A single phenylalanine stands among the methionines, arginines and other residues of a binding site on Protein C10, from Diptera. The target sequence, which may be one domain of the protein, is: MVCYFSPAIDSAIVVIASSSRIPVCSLPRPLDAVTMSYLSNFNNENAKQILMDIIRCVNQPDNSKKLSEAKASAGKEMMLMMQHVFPLVMQLQLEVIKSHGFPGNREGLVQFSQLIREMERDDMEIARLRSQIRAIYLPPIAINTTNDILI

The starting design is a helical minibinder of 71 residues: MLEALFREAYALAQQAPSSAEEMLRIIRRIRRILRNGDFSEEQQKIAAELRSNLRQFYLIQVGPEGAEDLQ

That phenylalanine is the target's F86. The binder's third helix lies against it and reaches the target's R106 and V110, while the first helix meets the target's M79, M82 and L138. All structures and binding effects described here are predicted by computation, and none is measured. In each trial, a script makes a swap in the best binder so far, which we call the reference.

What does Y10->I do in the first helix? It is predicted to weaken binding greatly. The tyrosine rests against the target's M82 and L138, whereas the isoleucine variant has no reliable placement on the target. A short, branched side chain probably cannot cover the surface that the ring spans.

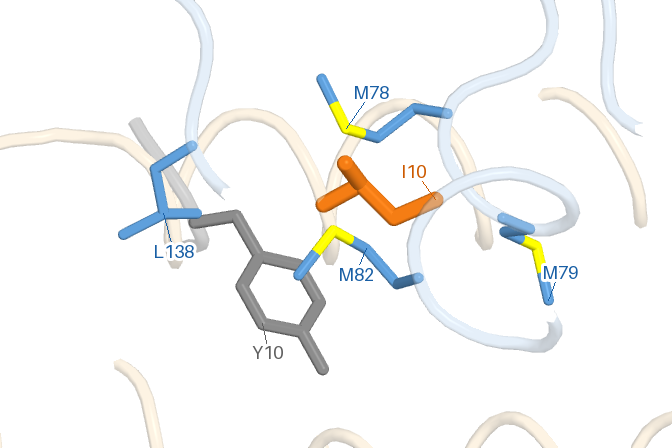
Y10->I is laid onto the earlier pose near target M78, M79, M82 and L138, with the old side chain gray, the new one orange and the target's residues blue. Throughout, dashed lines are the polar contacts of just the one model drawn; the text goes by what most predictions agree on, which may be fewer bonds.

How does Y10->M compare with the reference? It is far inferior by the score, and again the model cannot settle on a bound arrangement. Methionine is longer and more flexible than isoleucine, so the two results suggest that hydrophobic character alone is not enough beside the target's M82 and L138.

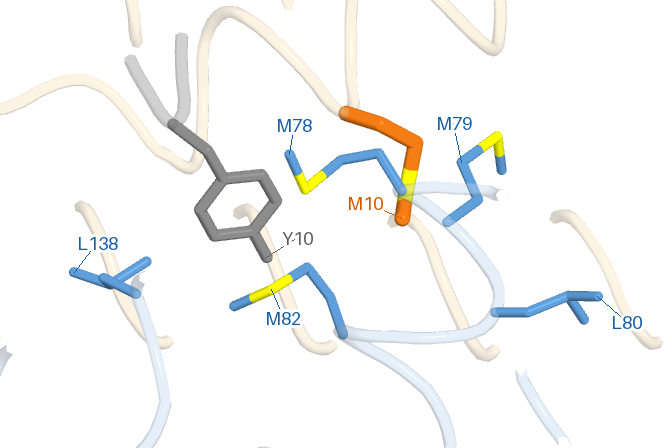
Y10->M is laid onto the earlier pose near target M78, M79, M82 and L138.

What about Q14->F, one turn along the helix? The score is essentially unchanged, and the swap is not kept. Glutamine hydrogen-bonds to the backbone of the target's L138 and P139. Phenylalanine gives up those bonds, lies against target Y137 and L138, and bonds to target R134 through its own backbone, while the binder's F57 loses touch with L138. Gains and losses appear to cancel.

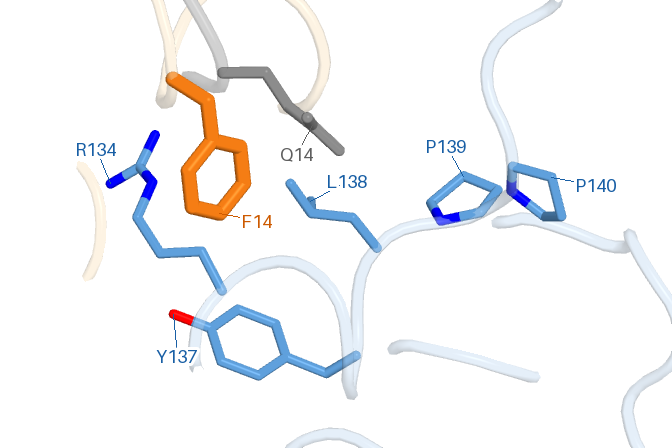
Q14->F is shown with target R134, Y137, L138, P139 and P140.

How does the third helix respond to N53->V? Predicted binding weakens sharply. Asparagine sits against the target's F86 and hydrogen-bonds to its R106, but with valine there is no dependable pose. Valine's side chain cannot form hydrogen bonds and its branching is awkward in a helix, either of which could contribute.

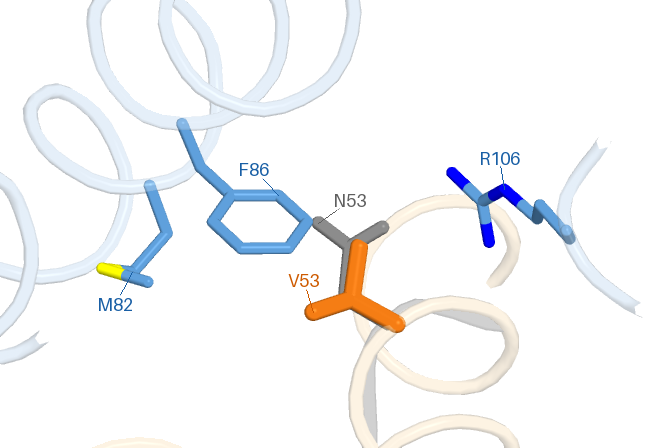
N53->V is laid onto the earlier pose beside target M82, F86 and R106.

What happens with Q56->M, on the same helix? This design is superior by the score and becomes the reference. Glutamine touches the target's R106 and bonds to its backbone. Methionine gives up that bond but contacts target F86, M90, R106, L109 and V110, and the binder's Q14 picks up target I141. The likely explanation is that a flexible, nonpolar chain suits this largely hydrophobic patch better than an amide does.

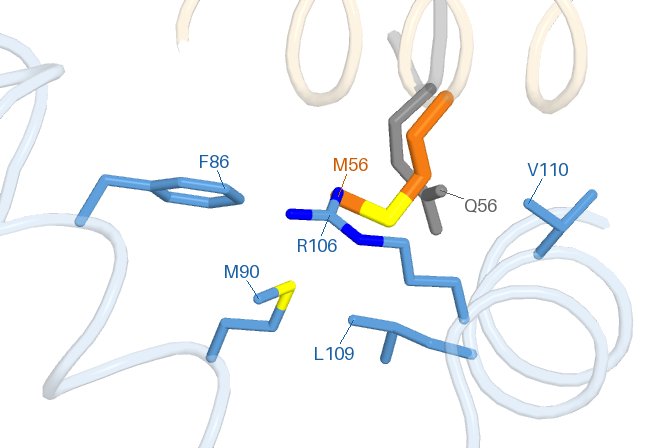
Q56->M is shown among target F86, M90, R106, L109 and V110.

With M56 in place, what does A16->Q do? It is predicted to weaken binding. The alanine sits in a loop with no consistent target contact, and glutamine reaches the target's R134. Elsewhere, the binder's Q14 loses target I141, and its E3 moves away from the similarly charged target E77. These mixed changes do not clearly explain the result.

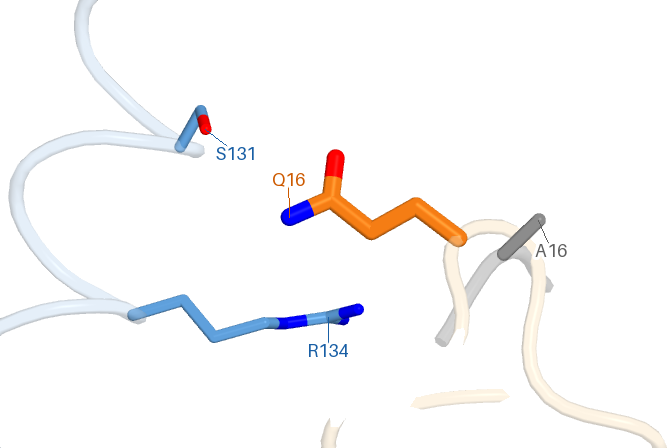
A16->Q appears near target S131 and R134, with the old binder laid onto the new pose.

How does S52->W fare? By the score, it is far inferior. Serine's small hydroxyl hydrogen-bonds to the target's R106, and the tryptophan variant cannot be placed with confidence. Losing the hydroxyl may matter, as may the bulk of a double ring beside the arginine.

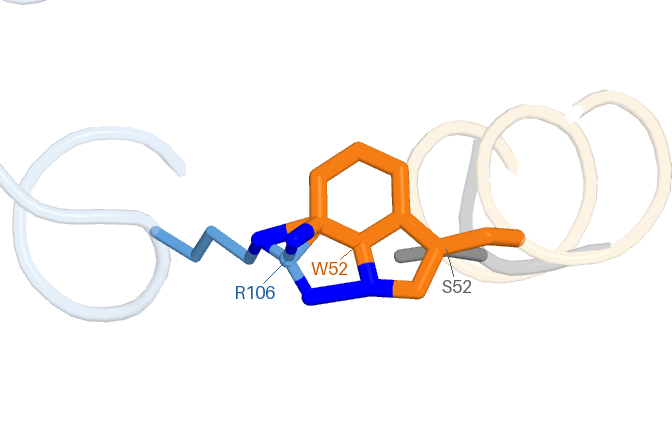
S52->W is shown beside target R106.

What does Y10->I do now that the reference carries M56? Once more, it is predicted to weaken binding greatly. Here the tyrosine lies against the target's M78 and M82, and replacing it leaves the pose uncertain. The gain on the third helix apparently cannot make up for losing this ring on the first.

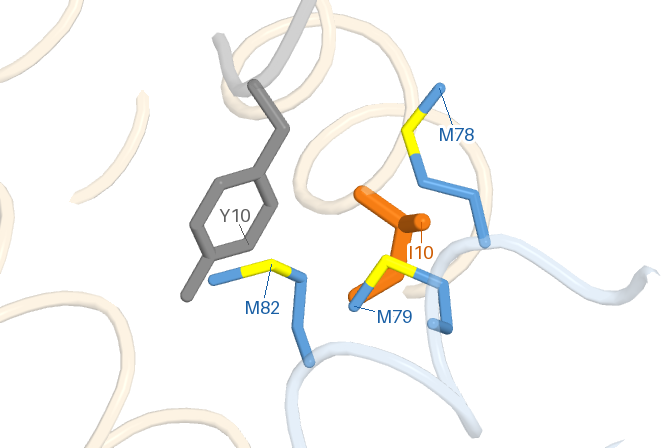
Y10->I is laid onto the earlier pose near target M78, M79 and M82.

Where does I60->W leave the design? Far inferior to the reference by the score. Isoleucine, on the third helix, nestles against the target's V110 and S113, while tryptophan yields no trustworthy complex. The space may be too small for so large and rigid a side chain.

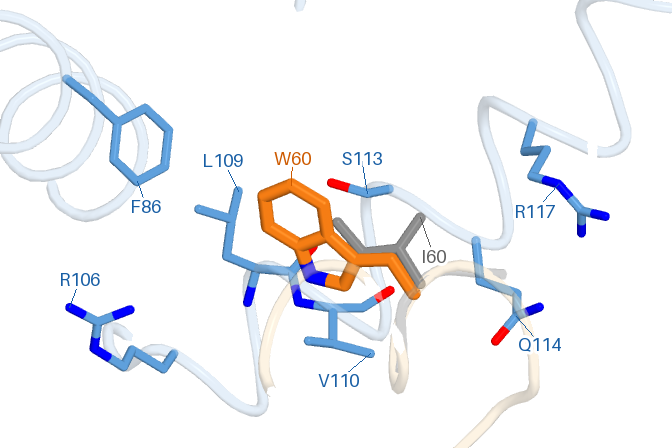
I60->W is laid onto the earlier pose among target residues including F86, V110, S113 and R117.

What comes of Q14->L? The swap is predicted to weaken binding. In this reference, glutamine touches the target's L138 and I141. Leucine keeps only L138, and the binder's F6 also loses contact with target M79. Hydrophobic neighbors evidently do not guarantee that a hydrophobic replacement will fit better.

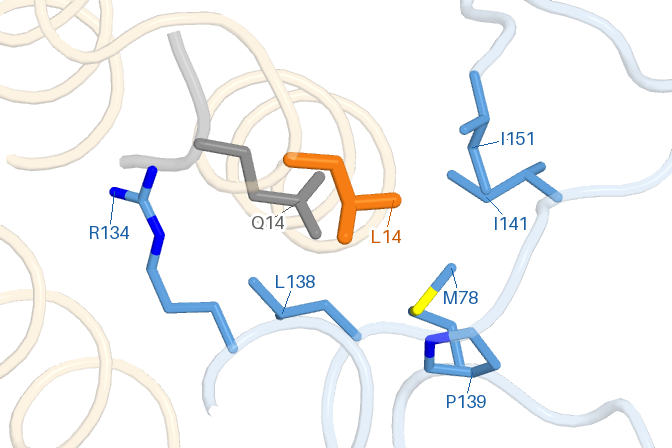
Q14->L is shown with target residues including R134, L138, P139 and I141.

And Q14->Y, which offers a ring with a polar tip? It is also inferior by the score. Tyrosine stays against the target's L138 and its backbone bonds to target R134, but the contact with target I141 disappears. That loss, shared with leucine, may be part of the cost.

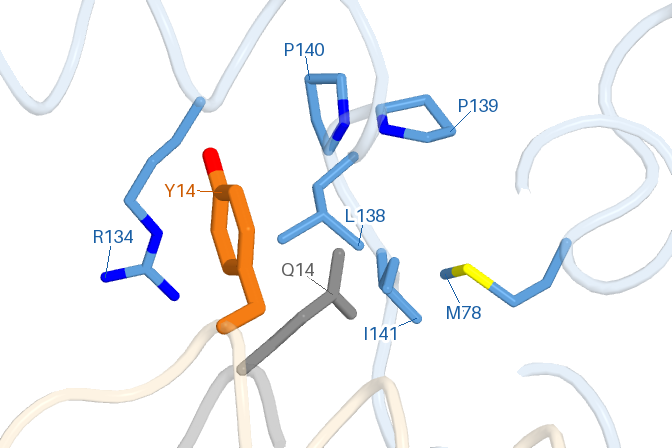
Q14->Y is shown with target residues including R134, L138, P139 and I141.

What is the effect of I60->K? Binding is predicted to weaken greatly. Isoleucine's contacts with the target's V110 and S113 give way to an unresolved pose. Lysine brings a positive charge to a partly nonpolar spot near the target's R117. Taken with the tryptophan result, this suggests a preference for a compact, uncharged side chain.

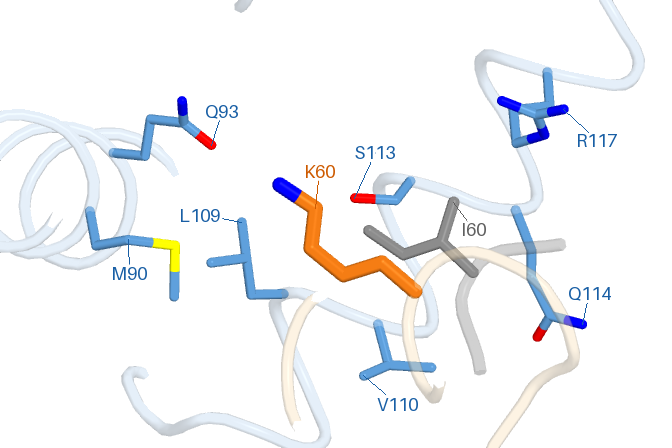
I60->K is shown among target residues including V110, S113, Q114 and R117.

How does Q14->F behave alongside M56? This time it is inferior by the score. Phenylalanine touches the target's R134 and L138 rather than L138 and I141, the binder shifts, and its M56 comes away from target F86. A swap that is neutral in the starting design may cost something here because it disturbs contacts gained since.

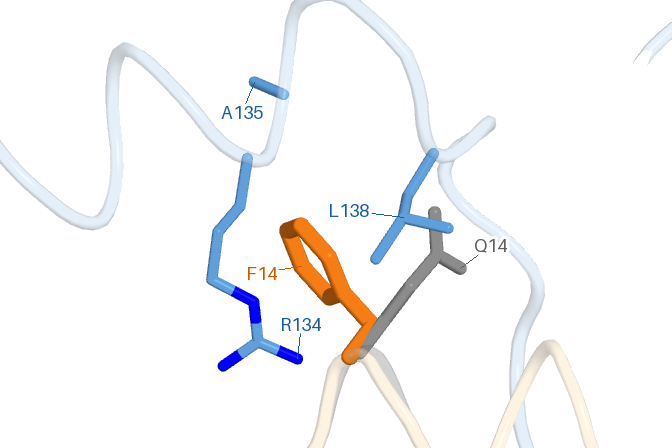
Q14->F appears near target R134, A135 and L138, with the old binder laid onto the new pose.

What follows from S52->N, an exchange of polar side chains? Predicted binding weakens. Serine's side chain bonds to the target's R106, whereas asparagine bonds to it only through the binder's backbone. The binder's E3 also moves away from target E77. Since tryptophan loses ground too, serine's short hydroxyl seems well matched to this arginine.

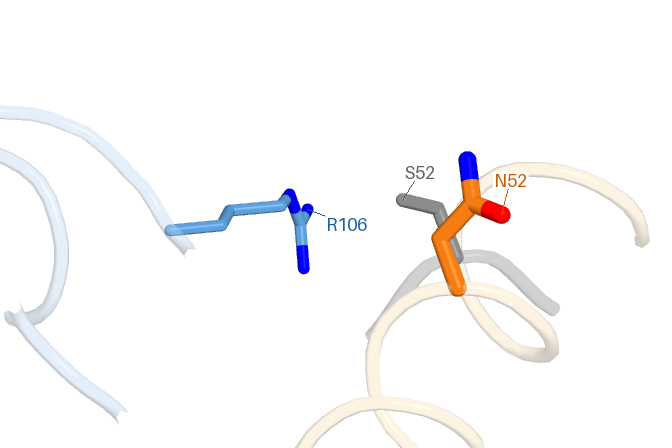
S52->N is shown beside target R106.

Back on the first helix, what does F6->I do? It is predicted to strengthen binding greatly, and it joins M56 in the new reference. Phenylalanine touches the target's M79, while isoleucine touches both M78 and M79. The binder's L2 now reaches M79 as well, and its E3 gains contact with target E77 and a bond to the backbone of M78. Some packing is lost: binder E3, Q14 and I46 no longer rest on target M79, I141 and Q83, respectively. The smaller side chain plausibly lets the start of the helix settle against the methionine pair.

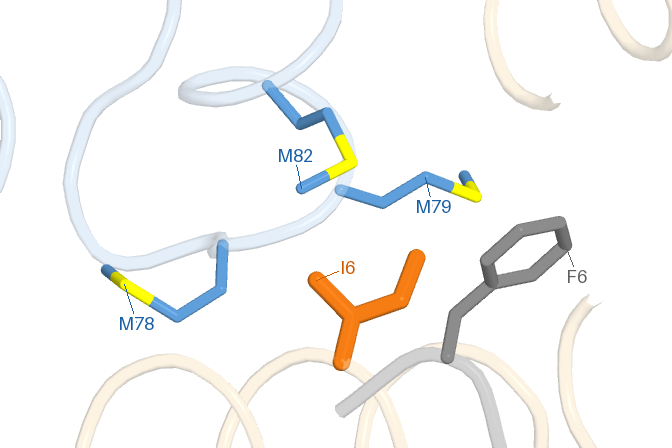
F6->I is shown with target M78, M79 and M82.

How does I6->Y fare at that same position? It is far inferior by the score. Tyrosine makes no lasting contact where isoleucine holds the target's M78 and M79. The pose shifts, separating binder R7 from target I141, binder A13 from target L138, and binder N53 from target F86. With both aromatic residues trailing isoleucine, a ring appears too bulky here.

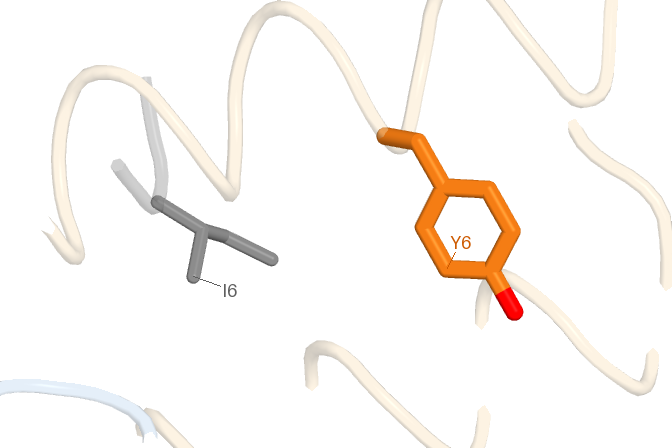
I6->Y is shown with the old binder laid onto the new pose and no target residue near enough to draw.

What happens when F57->E puts a charge on the third helix? The swap is predicted to weaken binding greatly. Phenylalanine lies among the target's M82, F86, Y137 and L138. Glutamate keeps all but M82, and adds a salt bridge to target R134 and a hydrogen bond to Y137. Meanwhile, the binder's E3 loses its packing on target E77 and M78 and its bond to the M78 backbone. The new polar bonds probably cannot repay the cost of drawing a charge out of water into hydrophobic surroundings.

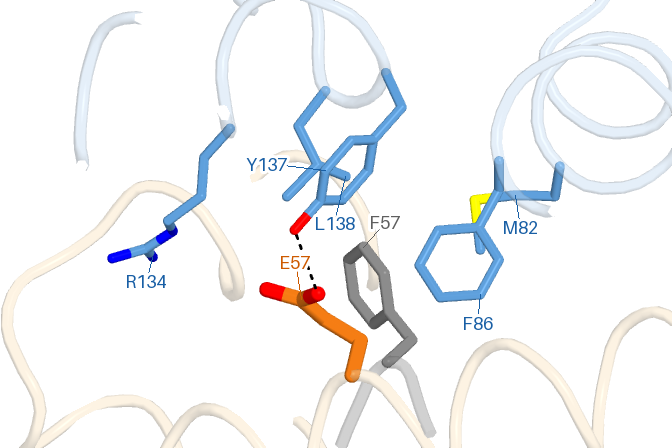
F57->E is shown among target M82, F86, R134, Y137 and L138.

What does E49->S do? Predicted binding stays about the same, and the reference keeps its glutamate. Neither side chain makes a persistent contact with the target, which fits the lack of effect.

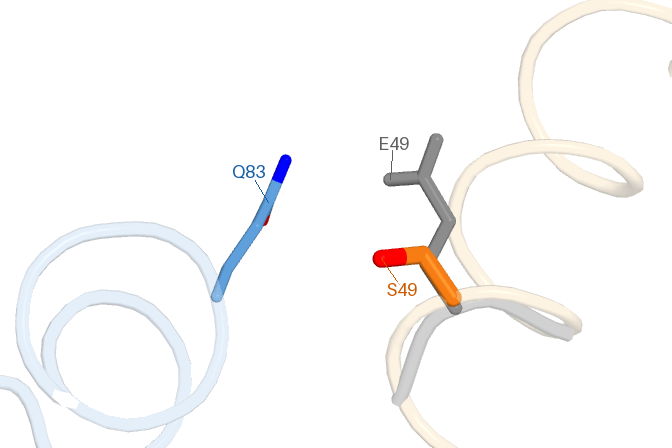
E49->S is shown near target Q83.

How does Q14->D compare? It is level with the reference by the score and is not carried forward. Glutamine bonds to the backbone of the target's L138 and P139 and rests on L138, while the shorter aspartate only grazes target R134 and L138. The binder's R7 and A13 also lose their contacts with target I141 and L138, respectively. The contacts do not explain why this costs so little.

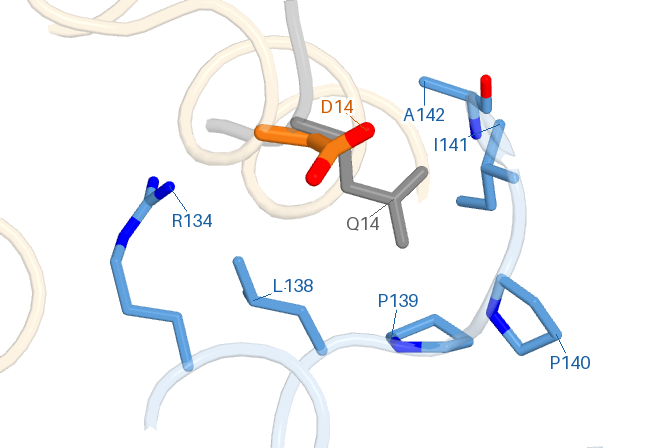
Q14->D is shown with target residues including R134, L138, P139 and I141.

The best design overall carries F6->I/Q56->M. It is far superior to the start by the score, and its interface is predicted with confidence. Its sequence is: MLEALIREAYALAQQAPSSAEEMLRIIRRIRRILRNGDFSEEQQKIAAELRSNLRMFYLIQVGPEGAEDLQ

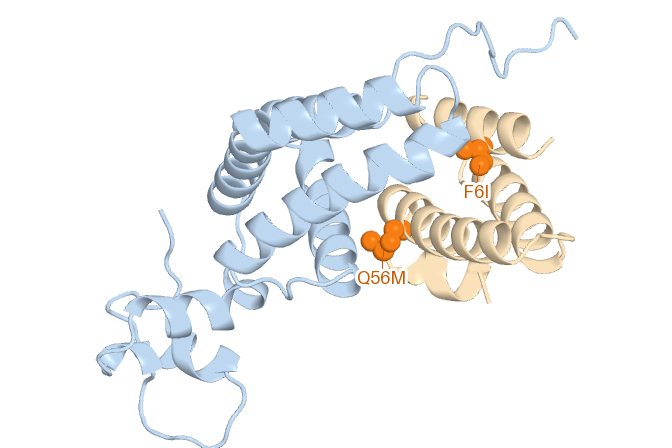
The whole final complex is shown with the target pale blue, the binder pale orange and the changed side chains, I6 and M56, as orange spheres.

The predictions favor a binder that covers this target's hydrophobic surface with well-fitted side chains from two helices. On the first helix, that means a compact, branched isoleucine at position 6 against the target's M78 and M79, and a tyrosine at position 10 spanning target M78, M82 and L138. On the third, they favor a flexible methionine at position 56 beside target F86, L109 and V110, a phenylalanine at 57 among target M82, F86, Y137 and L138, and a medium-sized nonpolar residue at 60. Small polar residues complete that face, with the binder's S52 bonding to target R106 and its N53, in the final model, bonding to the backbone of target M82 while touching F86.

The predictions argue against rings at binder position 6, isoleucine or methionine at 10, tryptophan at 52 or 60, valine at 53, glutamate at 57 and lysine at 60. Asparagine at 52 and glutamine at 16 cost less but still lose ground, and nothing tried at 14 improves on glutamine. An added contact, even a salt bridge, is no assurance of stronger predicted binding if the packing around it suffers.